# Reading an antibody interface on a helix-turn-helix protein

An arginine on one of the target's strands offers both a positive charge and a long, flat side chain to lean against. It lies between an arginine-bearing helix and a loop, which together with the strand form the site. The target is a helix-turn-helix DNA binding domain protein from Caudoviricetes, and the binder is an antibody Fv.

Target sequence: METTWTDDTPDNSTIGRTPAQIEALIDELKANPGKWAVYSEHVSRGAARQRVHSLKSSPSYADYPLIWRTKRTEPGNVHAPVQVLVCWAAE

Starting Fv: VH: QVQLQQPGTDLVKPGASVKLSCKASGYYITDYDMHWVKQRPGQGLEWIGNIDPADDVINQNEKFKNKATLTVDKSSSTAYMHLSSLTSEDSAVYYCAIDSSGVRYWGQGTTLTVSS VL: DIVMTQSQKFMSTSVGDRVSVTCKASQNVDDYLAWYQQKPGQSPKALIYSASNRASGVPDRFTGSGSGTDFTLTISDVQSEDLTEYFCEQSYSKIFTFGGGTKLEIK

Here is the predicted structure of the unmutated complex.
Amino acid sequence: METTWTDDTPDNSTIGRTPAQIEALIDELKANPGKWAVYSEHVSRGAARQRVHSLKSSPSYADYPLIWRTKRTEPGNVHAPVQVLVCWAAE
Amino acid sequence: QVQLQQPGTDLVKPGASVKLSCKASGYYITDYDMHWVKQRPGQGLEWIGNIDPADDVINQNEKFKNKATLTVDKSSSTAYMHLSSLTSEDSAVYYCAIDSSGVRYWGQGTTLTVSS
Amino acid sequence: DIVMTQSQKFMSTSVGDRVSVTCKASQNVDDYLAWYQQKPGQSPKALIYSASNRASGVPDRFTGSGSGTDFTLTISDVQSEDLTEYFCEQSYSKIFTFGGGTKLEIK
Repeated sequence: METTWTDDTPDNSTIGRTPAQIEALIDELKANPGKWAVYSEHVSRGAARQRVHSLKSSPSYADYPLIWRTKRTEPGNVHAPVQVLVCWAAE
Repeated sequence: QVQLQQPGTDLVKPGASVKLSCKASGYYITDYDMHWVKQRPGQGLEWIGNIDPADDVINQNEKFKNKATLTVDKSSSTAYMHLSSLTSEDSAVYYCAIDSSGVRYWGQGTTLTVSS
Repeated sequence: DIVMTQSQKFMSTSVGDRVSVTCKASQNVDDYLAWYQQKPGQSPKALIYSASNRASGVPDRFTGSGSGTDFTLTISDVQSEDLTEYFCEQSYSKIFTFGGGTKLEIK
């Protein structure tokens, strides 16, 4: 039995949504403009910002009026996880 | 590549104030907390405080609460530490530093001399 | 504040030896412990983070161990460039603190 090796480790910060999950998220955000949803959680603000950067340019999201922010889950705690938040822009 | 650029020296008179700078490059300044560290000649390292540039939340050693004020100018990617009411005890090297993935990156340090 | 104690300010050693630098915390800091090396006239340099992880580019002869309150930096096969100063730092609390430093000197 031959083993195929990979350097790719599953990364919780890159756990993507399926097309159906993306559609459901978009429908929910559009129905609730101005409300913030937790999209994902990351070990640092730097990791969260990198995720926001890639999400802003993603074909799945780029054409929607979405606002992305990061929020440290405990202010002042350098070890606290950082959330990526998403919102459908209010008119 | 991460770089934290500090002026090499600053000379000030007792009783004055000084604003020490730390210019960040190679990363977005809001990505990591900025730390400040003091080292007097022949002495160890002394943590002054940090600031989260994204929300301006500050943690600070009580010893420096009325001595040092930490700020960040995001538009210039520069962190500042304002030191007030300078005395000879404030003569030291002052480092800025960040932690990226647990690893500390240090500036070169600014040698502050408080002298008549 | 959490007090970090490096009980030996100076340690004598020889090139090729194995030496251990200790750091004791006044209370539990889990593994939120870093080690730094500082050569005269230079900024500190990261050696170990999270008690036992070597920073990038740090030689294998540097090993961090311990958790909770008792931590050790071990240098195997000491080189002449290692004869300098070492500091521990805890980041468990919102107020960080350094150990007092340990200078390695030639015997």

Every structure and every effect on binding here is computed, not measured. Numbering runs sequentially along each chain, not by an antibody scheme. Each candidate is compared with the working design, the best one so far.

## Heavy-chain N50->L and N59->T

In CDR-H2, heavy-chain N50 grazes target V78, and heavy-chain N59 hydrogen-bonds to the target G76 backbone. Would this candidate outcompete the working design?

Prediction: No, it would plausibly lose by a wide margin.

Both contacts survive, but heavy-chain Y28 leaves target R49, and light-chain K94 loses target E74 and N77. The pair may shift how the Fv sits.

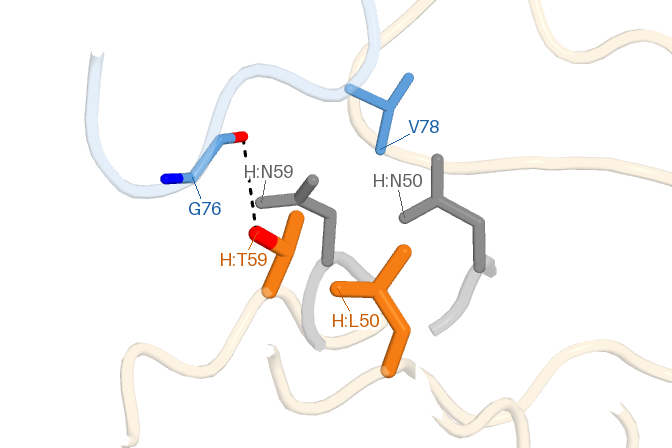
Heavy-chain N50->L and N59->T near target G76 and V78, with old side chains gray, new ones orange and target residues blue. Here and below, any dashes link polar atoms that lie close in one sampled model; only those that persist from model to model count as bonds in the text.

## Light-chain K94->L

In CDR-L3, light-chain K94 forms a salt bridge with target E74, hydrogen-bonds to the P75 backbone and lies against G76 and N77. Briefly, what does leucine do to binding?

Prediction: Impairs it severely.

No reliable pose emerges. Leucine lacks the charged amine that probably secures this target loop.

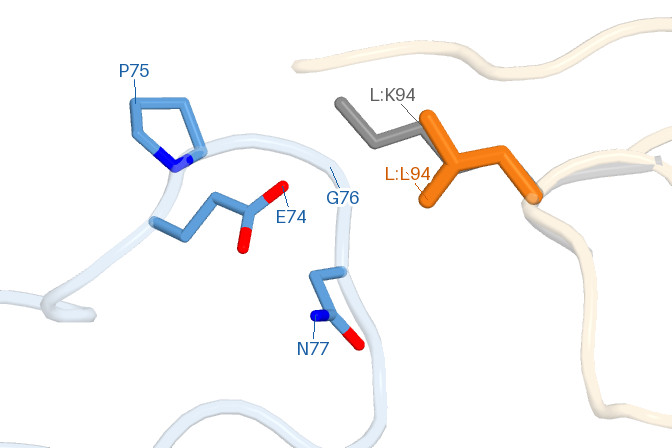
Light-chain K94->L overlaid on the earlier pose, beside target E74 through N77.

## Heavy-chain Y28->E and light-chain Y32->D

Heavy-chain Y28 (CDR-H1) rests on target R49, and light-chain Y32 (CDR-L1) on target H79. Do acids here improve or worsen binding?

Prediction: They worsen it greatly.

The Fv cannot be placed with confidence. Added charge may not repay the lost ring surfaces, though either replacement could be responsible.

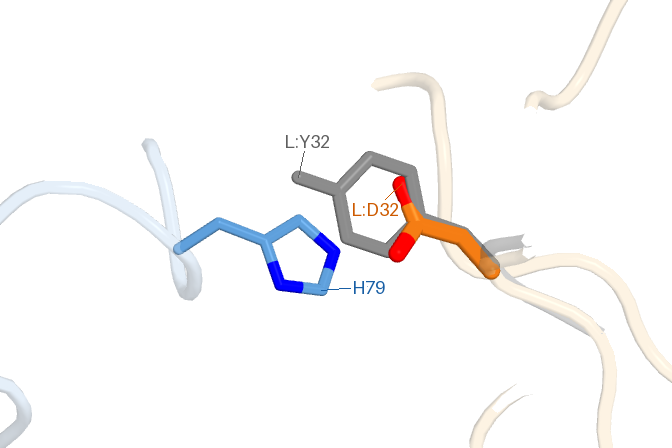
Light-chain Y32->D overlaid on the earlier pose, beside target H79.

## Heavy-chain D31->G and light-chain F96->L

Heavy-chain D31 (CDR-H1) touches target G46 and forms a salt bridge with R49, while light-chain F96 (CDR-L3) presses on target V78. If only stronger binders merit testing, does this candidate qualify?

Prediction: It doesn't; binding falls sharply.

The pose becomes uncertain. Losing the acid, the ring or both could explain it.

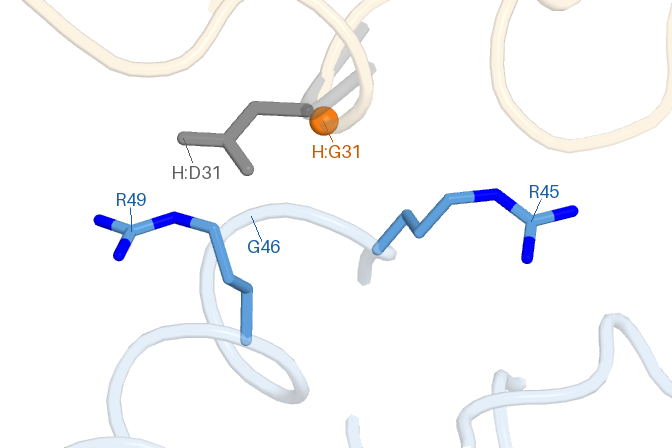
Heavy-chain D31->G overlaid on the earlier pose, near target R45, G46 and R49.

## Heavy-chain Y28->W and N59->T

Heavy-chain Y28 leans on target R49, and heavy-chain N59 bonds to the target G76 backbone. Would this pair beat the working design?

Prediction: No, it would plausibly trail far behind.

No dependable pose results. Tryptophan may be too bulky, but threonine at heavy-chain 59 is shared with an earlier losing candidate and is also suspect.

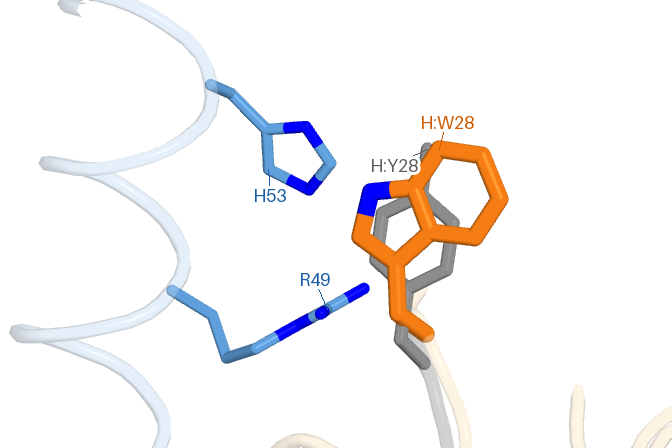
Heavy-chain Y28->W near target R49 and H53.

## Light-chain D30->G

Light-chain D30, in CDR-L1, has no stable contact with the target. In short, how does glycine affect binding?

Prediction: Improves it.

Glycine makes no stable contact either, so contacts do not explain the gain. It might ease the loop's backbone geometry. The replacement joins the working design.

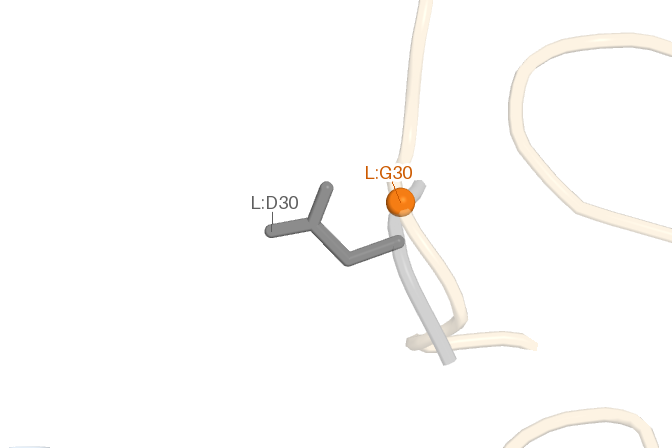
Light-chain D30->G, with no target residue close enough to be drawn.

## Light-chain K94->A

Light-chain K94 reaches along the target loop from E74 to N77. Does alanine help or harm binding?

Prediction: It harms it greatly.

The model finds no trustworthy pose. Small and large nonpolar side chains now fare alike, suggesting that lysine's charge and reach matter.

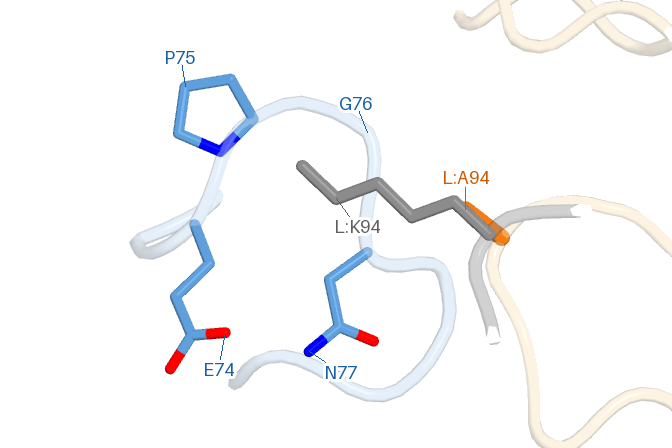
Light-chain K94->A beside target E74 through N77.

## Heavy-chain V57->T and light-chain K94->T

Heavy-chain V57 (CDR-H2) sits against target P75, and light-chain K94 pairs with target E74. On a budget reserved for better binders, is this candidate included?

Prediction: It isn't; binding drops steeply.

Placement is unreliable. A short hydroxyl side chain probably cannot stand in for lysine, though the heavy-chain replacement may contribute.

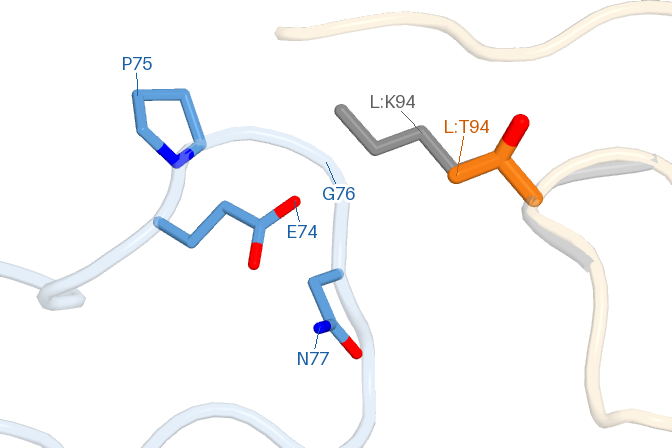
Light-chain K94->T overlaid on the earlier pose, beside target E74 through N77.

## Heavy-chain D52->S and A54->I

In CDR-H2, heavy-chain D52 forms salt bridges with target R45 and R72, and heavy-chain A54 nestles against R45. Would this candidate outcompete the working design?

Prediction: No, it would plausibly lose heavily.

No convincing pose is found. Serine cannot neutralize the arginines, and isoleucine may crowd them; these effects are not separated.

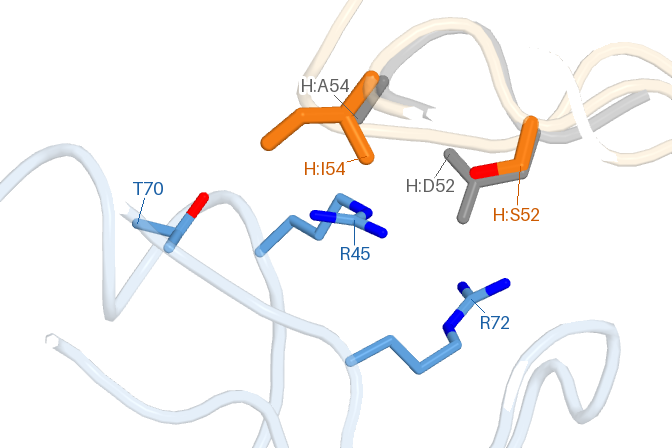
Heavy-chain D52->S and A54->I overlaid on the earlier pose, near target R45, T70 and R72.

## Heavy-chain D31->Y and light-chain Y32->F

Heavy-chain D31 meets target G46 and pairs with R49, while light-chain Y32 lies on target H79. Briefly, what happens to binding?

Prediction: It is severely impaired.

The pose is again uncertain. Trading an acid for a bulky ring is the more drastic change and the likelier cause, though this pair cannot establish that.

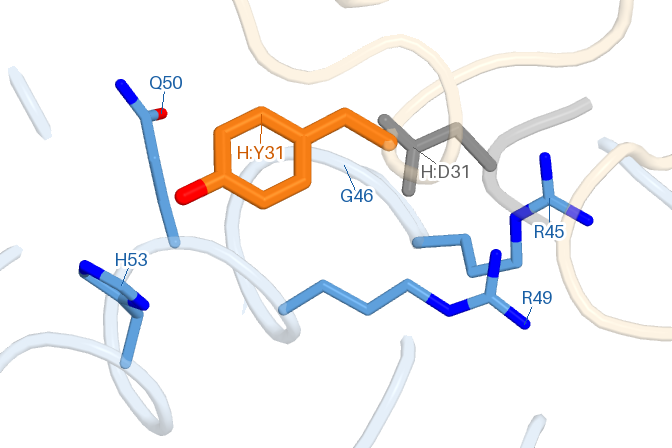
Heavy-chain D31->Y near target R45, G46, R49, Q50 and H53.

## Heavy-chain V57->T and light-chain S91->V

Heavy-chain V57 touches target P75, and the backbone of light-chain S91 (CDR-L3) hydrogen-bonds to target H79. Does this pair improve or worsen binding?

Prediction: Worsens it considerably.

The Fv has no well-defined placement. Branched valine may disturb the backbone's approach to histidine, or polar threonine may suit proline poorly.

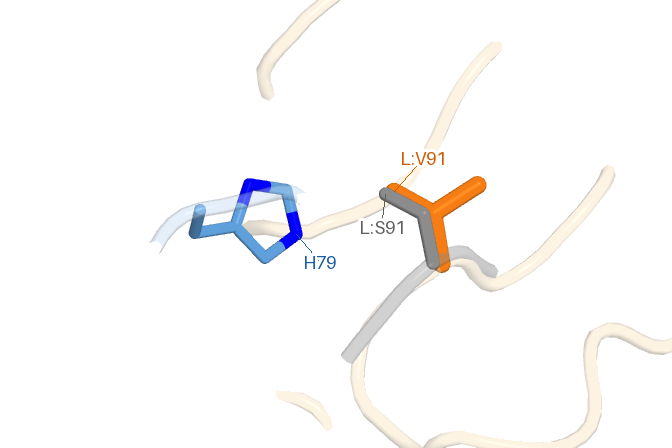
Light-chain S91->V overlaid on the earlier pose, beside target H79.

## Heavy-chain Y28->F and D33->F

In CDR-H1, heavy-chain Y28 rests on target R49, while heavy-chain D33 forms a salt bridge with target R72 and touches V78. If only gains in binding count, does this candidate qualify?

Prediction: It qualifies; binding goes up.

Heavy-chain F28 stays on target R49, and heavy-chain F33 spreads against target R72, G76, N77 and V78. That broader packing may outweigh the salt bridges lost here and between heavy-chain D55 and target R45. Neither replacement is isolated, and both carry forward.

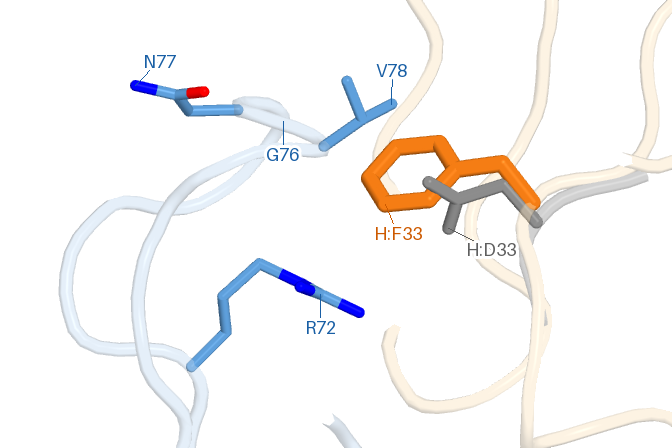
Heavy-chain D33->F among target R72, G76, N77 and V78.

## Heavy-chain T30->S and D31->S

In CDR-H1, heavy-chain T30 brushes target R45, and heavy-chain D31 pairs with target R49. Would serines outcompete the working design?

Prediction: No, they would plausibly fall far short.

Both serines only skim the target helix. The missing salt bridge is the likely cost.

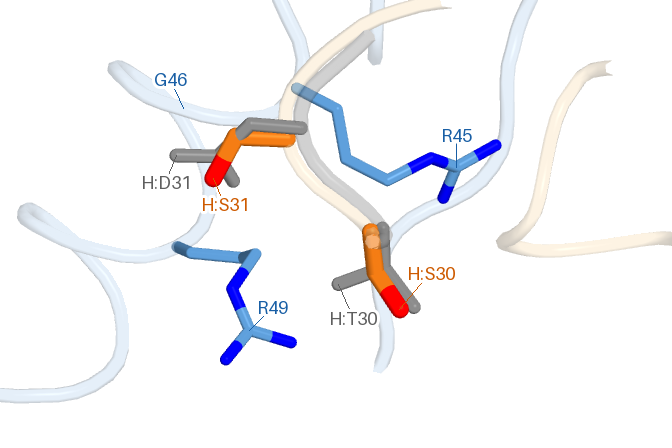
Heavy-chain T30->S and D31->S near target R45, G46 and R49.

## Heavy-chain I29->F and D55->E

Heavy-chain I29 (CDR-H1) has no lasting target contact, and heavy-chain D55 (CDR-H2) now only grazes target P75. In short, what is the effect on binding?

Prediction: Binding improves.

Heavy-chain E55 lies against target R45, forms a salt bridge with it and hydrogen-bonds to the R72 backbone. Heavy-chain V57 gains target G76, light-chain K94 adds packing on target E74, and heavy-chain F33 loses target N77. Glutamate's extra reach plausibly helps, though heavy-chain F29, still clear of the target, could act indirectly. Both are kept.

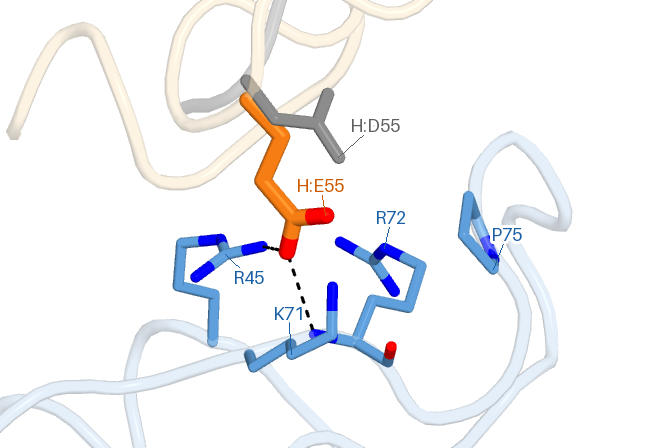
Heavy-chain D55->E near target R45, K71, R72 and P75.

## Heavy-chain F33->K and light-chain F96->L

Heavy-chain F33 covers target R72, G76 and V78, and light-chain F96 also meets V78. Does this pair strengthen or weaken binding?

Prediction: Weakens it greatly.

No credible pose remains. Lysine may repel target R72, and target V78 loses its aromatic neighbours.

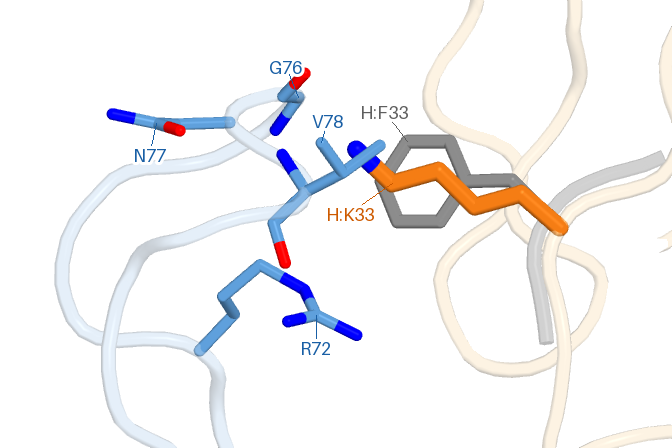
Heavy-chain F33->K overlaid on the earlier pose, near target R72, G76, N77 and V78.

## Heavy-chain D31->N

Heavy-chain D31 holds its salt bridge with target R49. With funds only for improved binding, does asparagine make the cut?

Prediction: It doesn't; binding goes down.

Heavy-chain N31 and T30 now hydrogen-bond to target R49. Since the shape hardly changes, the lost negative charge is probably what matters.

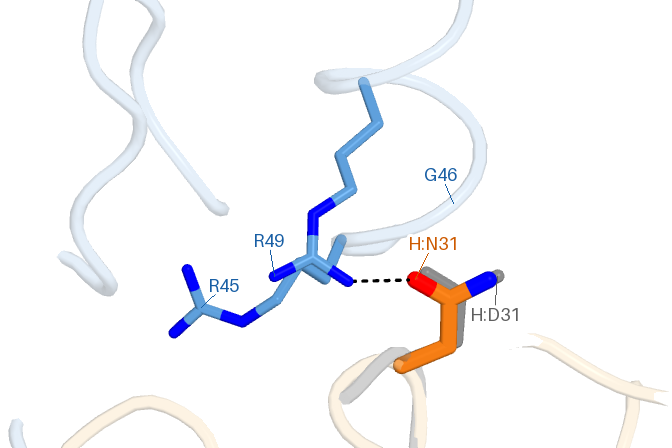
Heavy-chain D31->N near target R45, G46 and R49.

## Heavy-chain D31->E and light-chain Y32->R

Heavy-chain D31 pairs with target R49, and light-chain Y32 rests on target H79. Would this candidate beat the working design?

Prediction: No, plausibly it would lose.

Heavy-chain E31 touches target G46 but makes no salt bridge, while light-chain R32 still meets target H79. Acid length may matter here, though the arginine could share the blame.

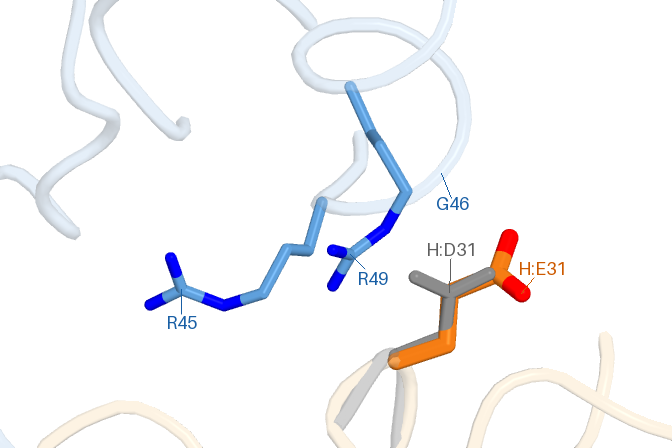
Heavy-chain D31->E near target R45, G46 and R49.

## Light-chain Y32->F

Light-chain Y32 lays its ring on target H79. Briefly, what does removing its hydroxyl do to binding?

Prediction: No appreciable effect.

Phenylalanine keeps the contact, so the hydroxyl seems dispensable. This points to heavy-chain D31->Y in the earlier pairing, although the background differs. The working design keeps tyrosine.

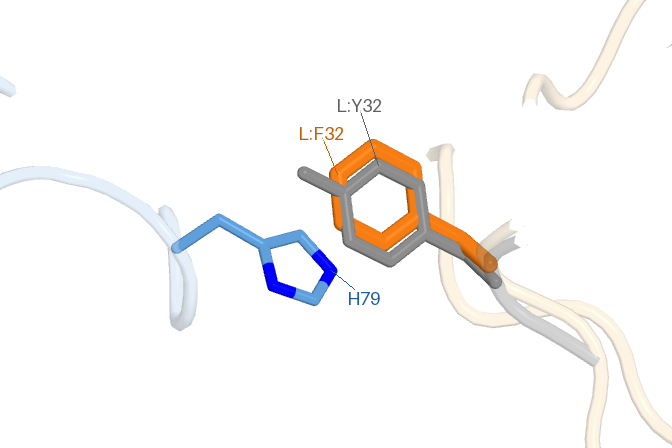
Light-chain Y32->F beside target H79.

## The resulting design

The best design carries heavy-chain Y28->F, I29->F, D33->F and D55->E, plus light-chain D30->G. It is predicted to bind far better than the starting Fv, with a confidently modelled interface.

Final Fv: VH: QVQLQQPGTDLVKPGASVKLSCKASGYFFTDYFMHWVKQRPGQGLEWIGNIDPAEDVINQNEKFKNKATLTVDKSSSTAYMHLSSLTSEDSAVYYCAIDSSGVRYWGQGTTLTVSS VL: DIVMTQSQKFMSTSVGDRVSVTCKASQNVGDYLAWYQQKPGQSPKALIYSASNRASGVPDRFTGSGSGTDFTLTISDVQSEDLTEYFCEQSYSKIFTFGGGTKLEIK

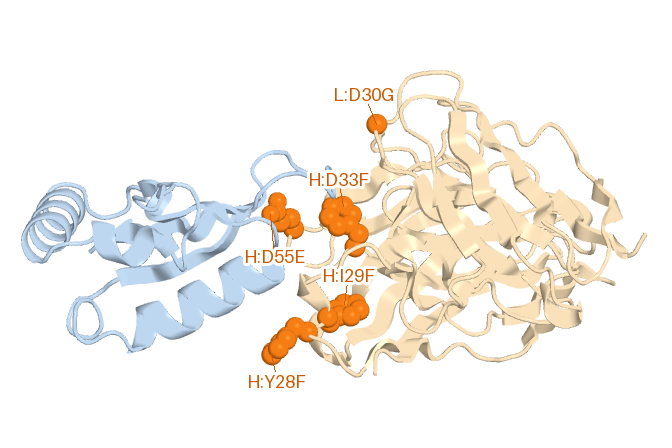
The whole final complex, with the target pale blue, the binder pale orange and side chains that differ from the start as orange spheres.

## What this target wants

The predictions favor well-placed acids facing the target's arginines: heavy-chain D31 for R49, heavy-chain D52 for R45 and R72, and the longer heavy-chain E55 for R45. Phenylalanines at heavy-chain 28 and 33 supply packing against target R49 and R72, with the latter ring also covering G76 and V78.

Along the target loop, they favor light-chain K94 opposite E74, light-chain F96 against V78, and tyrosine or phenylalanine at light-chain 32 against H79. Heavy-chain A54, V57 and N59 and light-chain S91 complete the interface, and glycine is preferred at light-chain 30.

The clearest things to avoid, each tested alone, are nonpolar substitutes for light-chain K94 and loss of charge at heavy-chain D31. Evidence from pairs also cautions against removing the acid at heavy-chain 52, putting charges in place of the contacting rings, or using threonine at heavy-chain 57 or 59.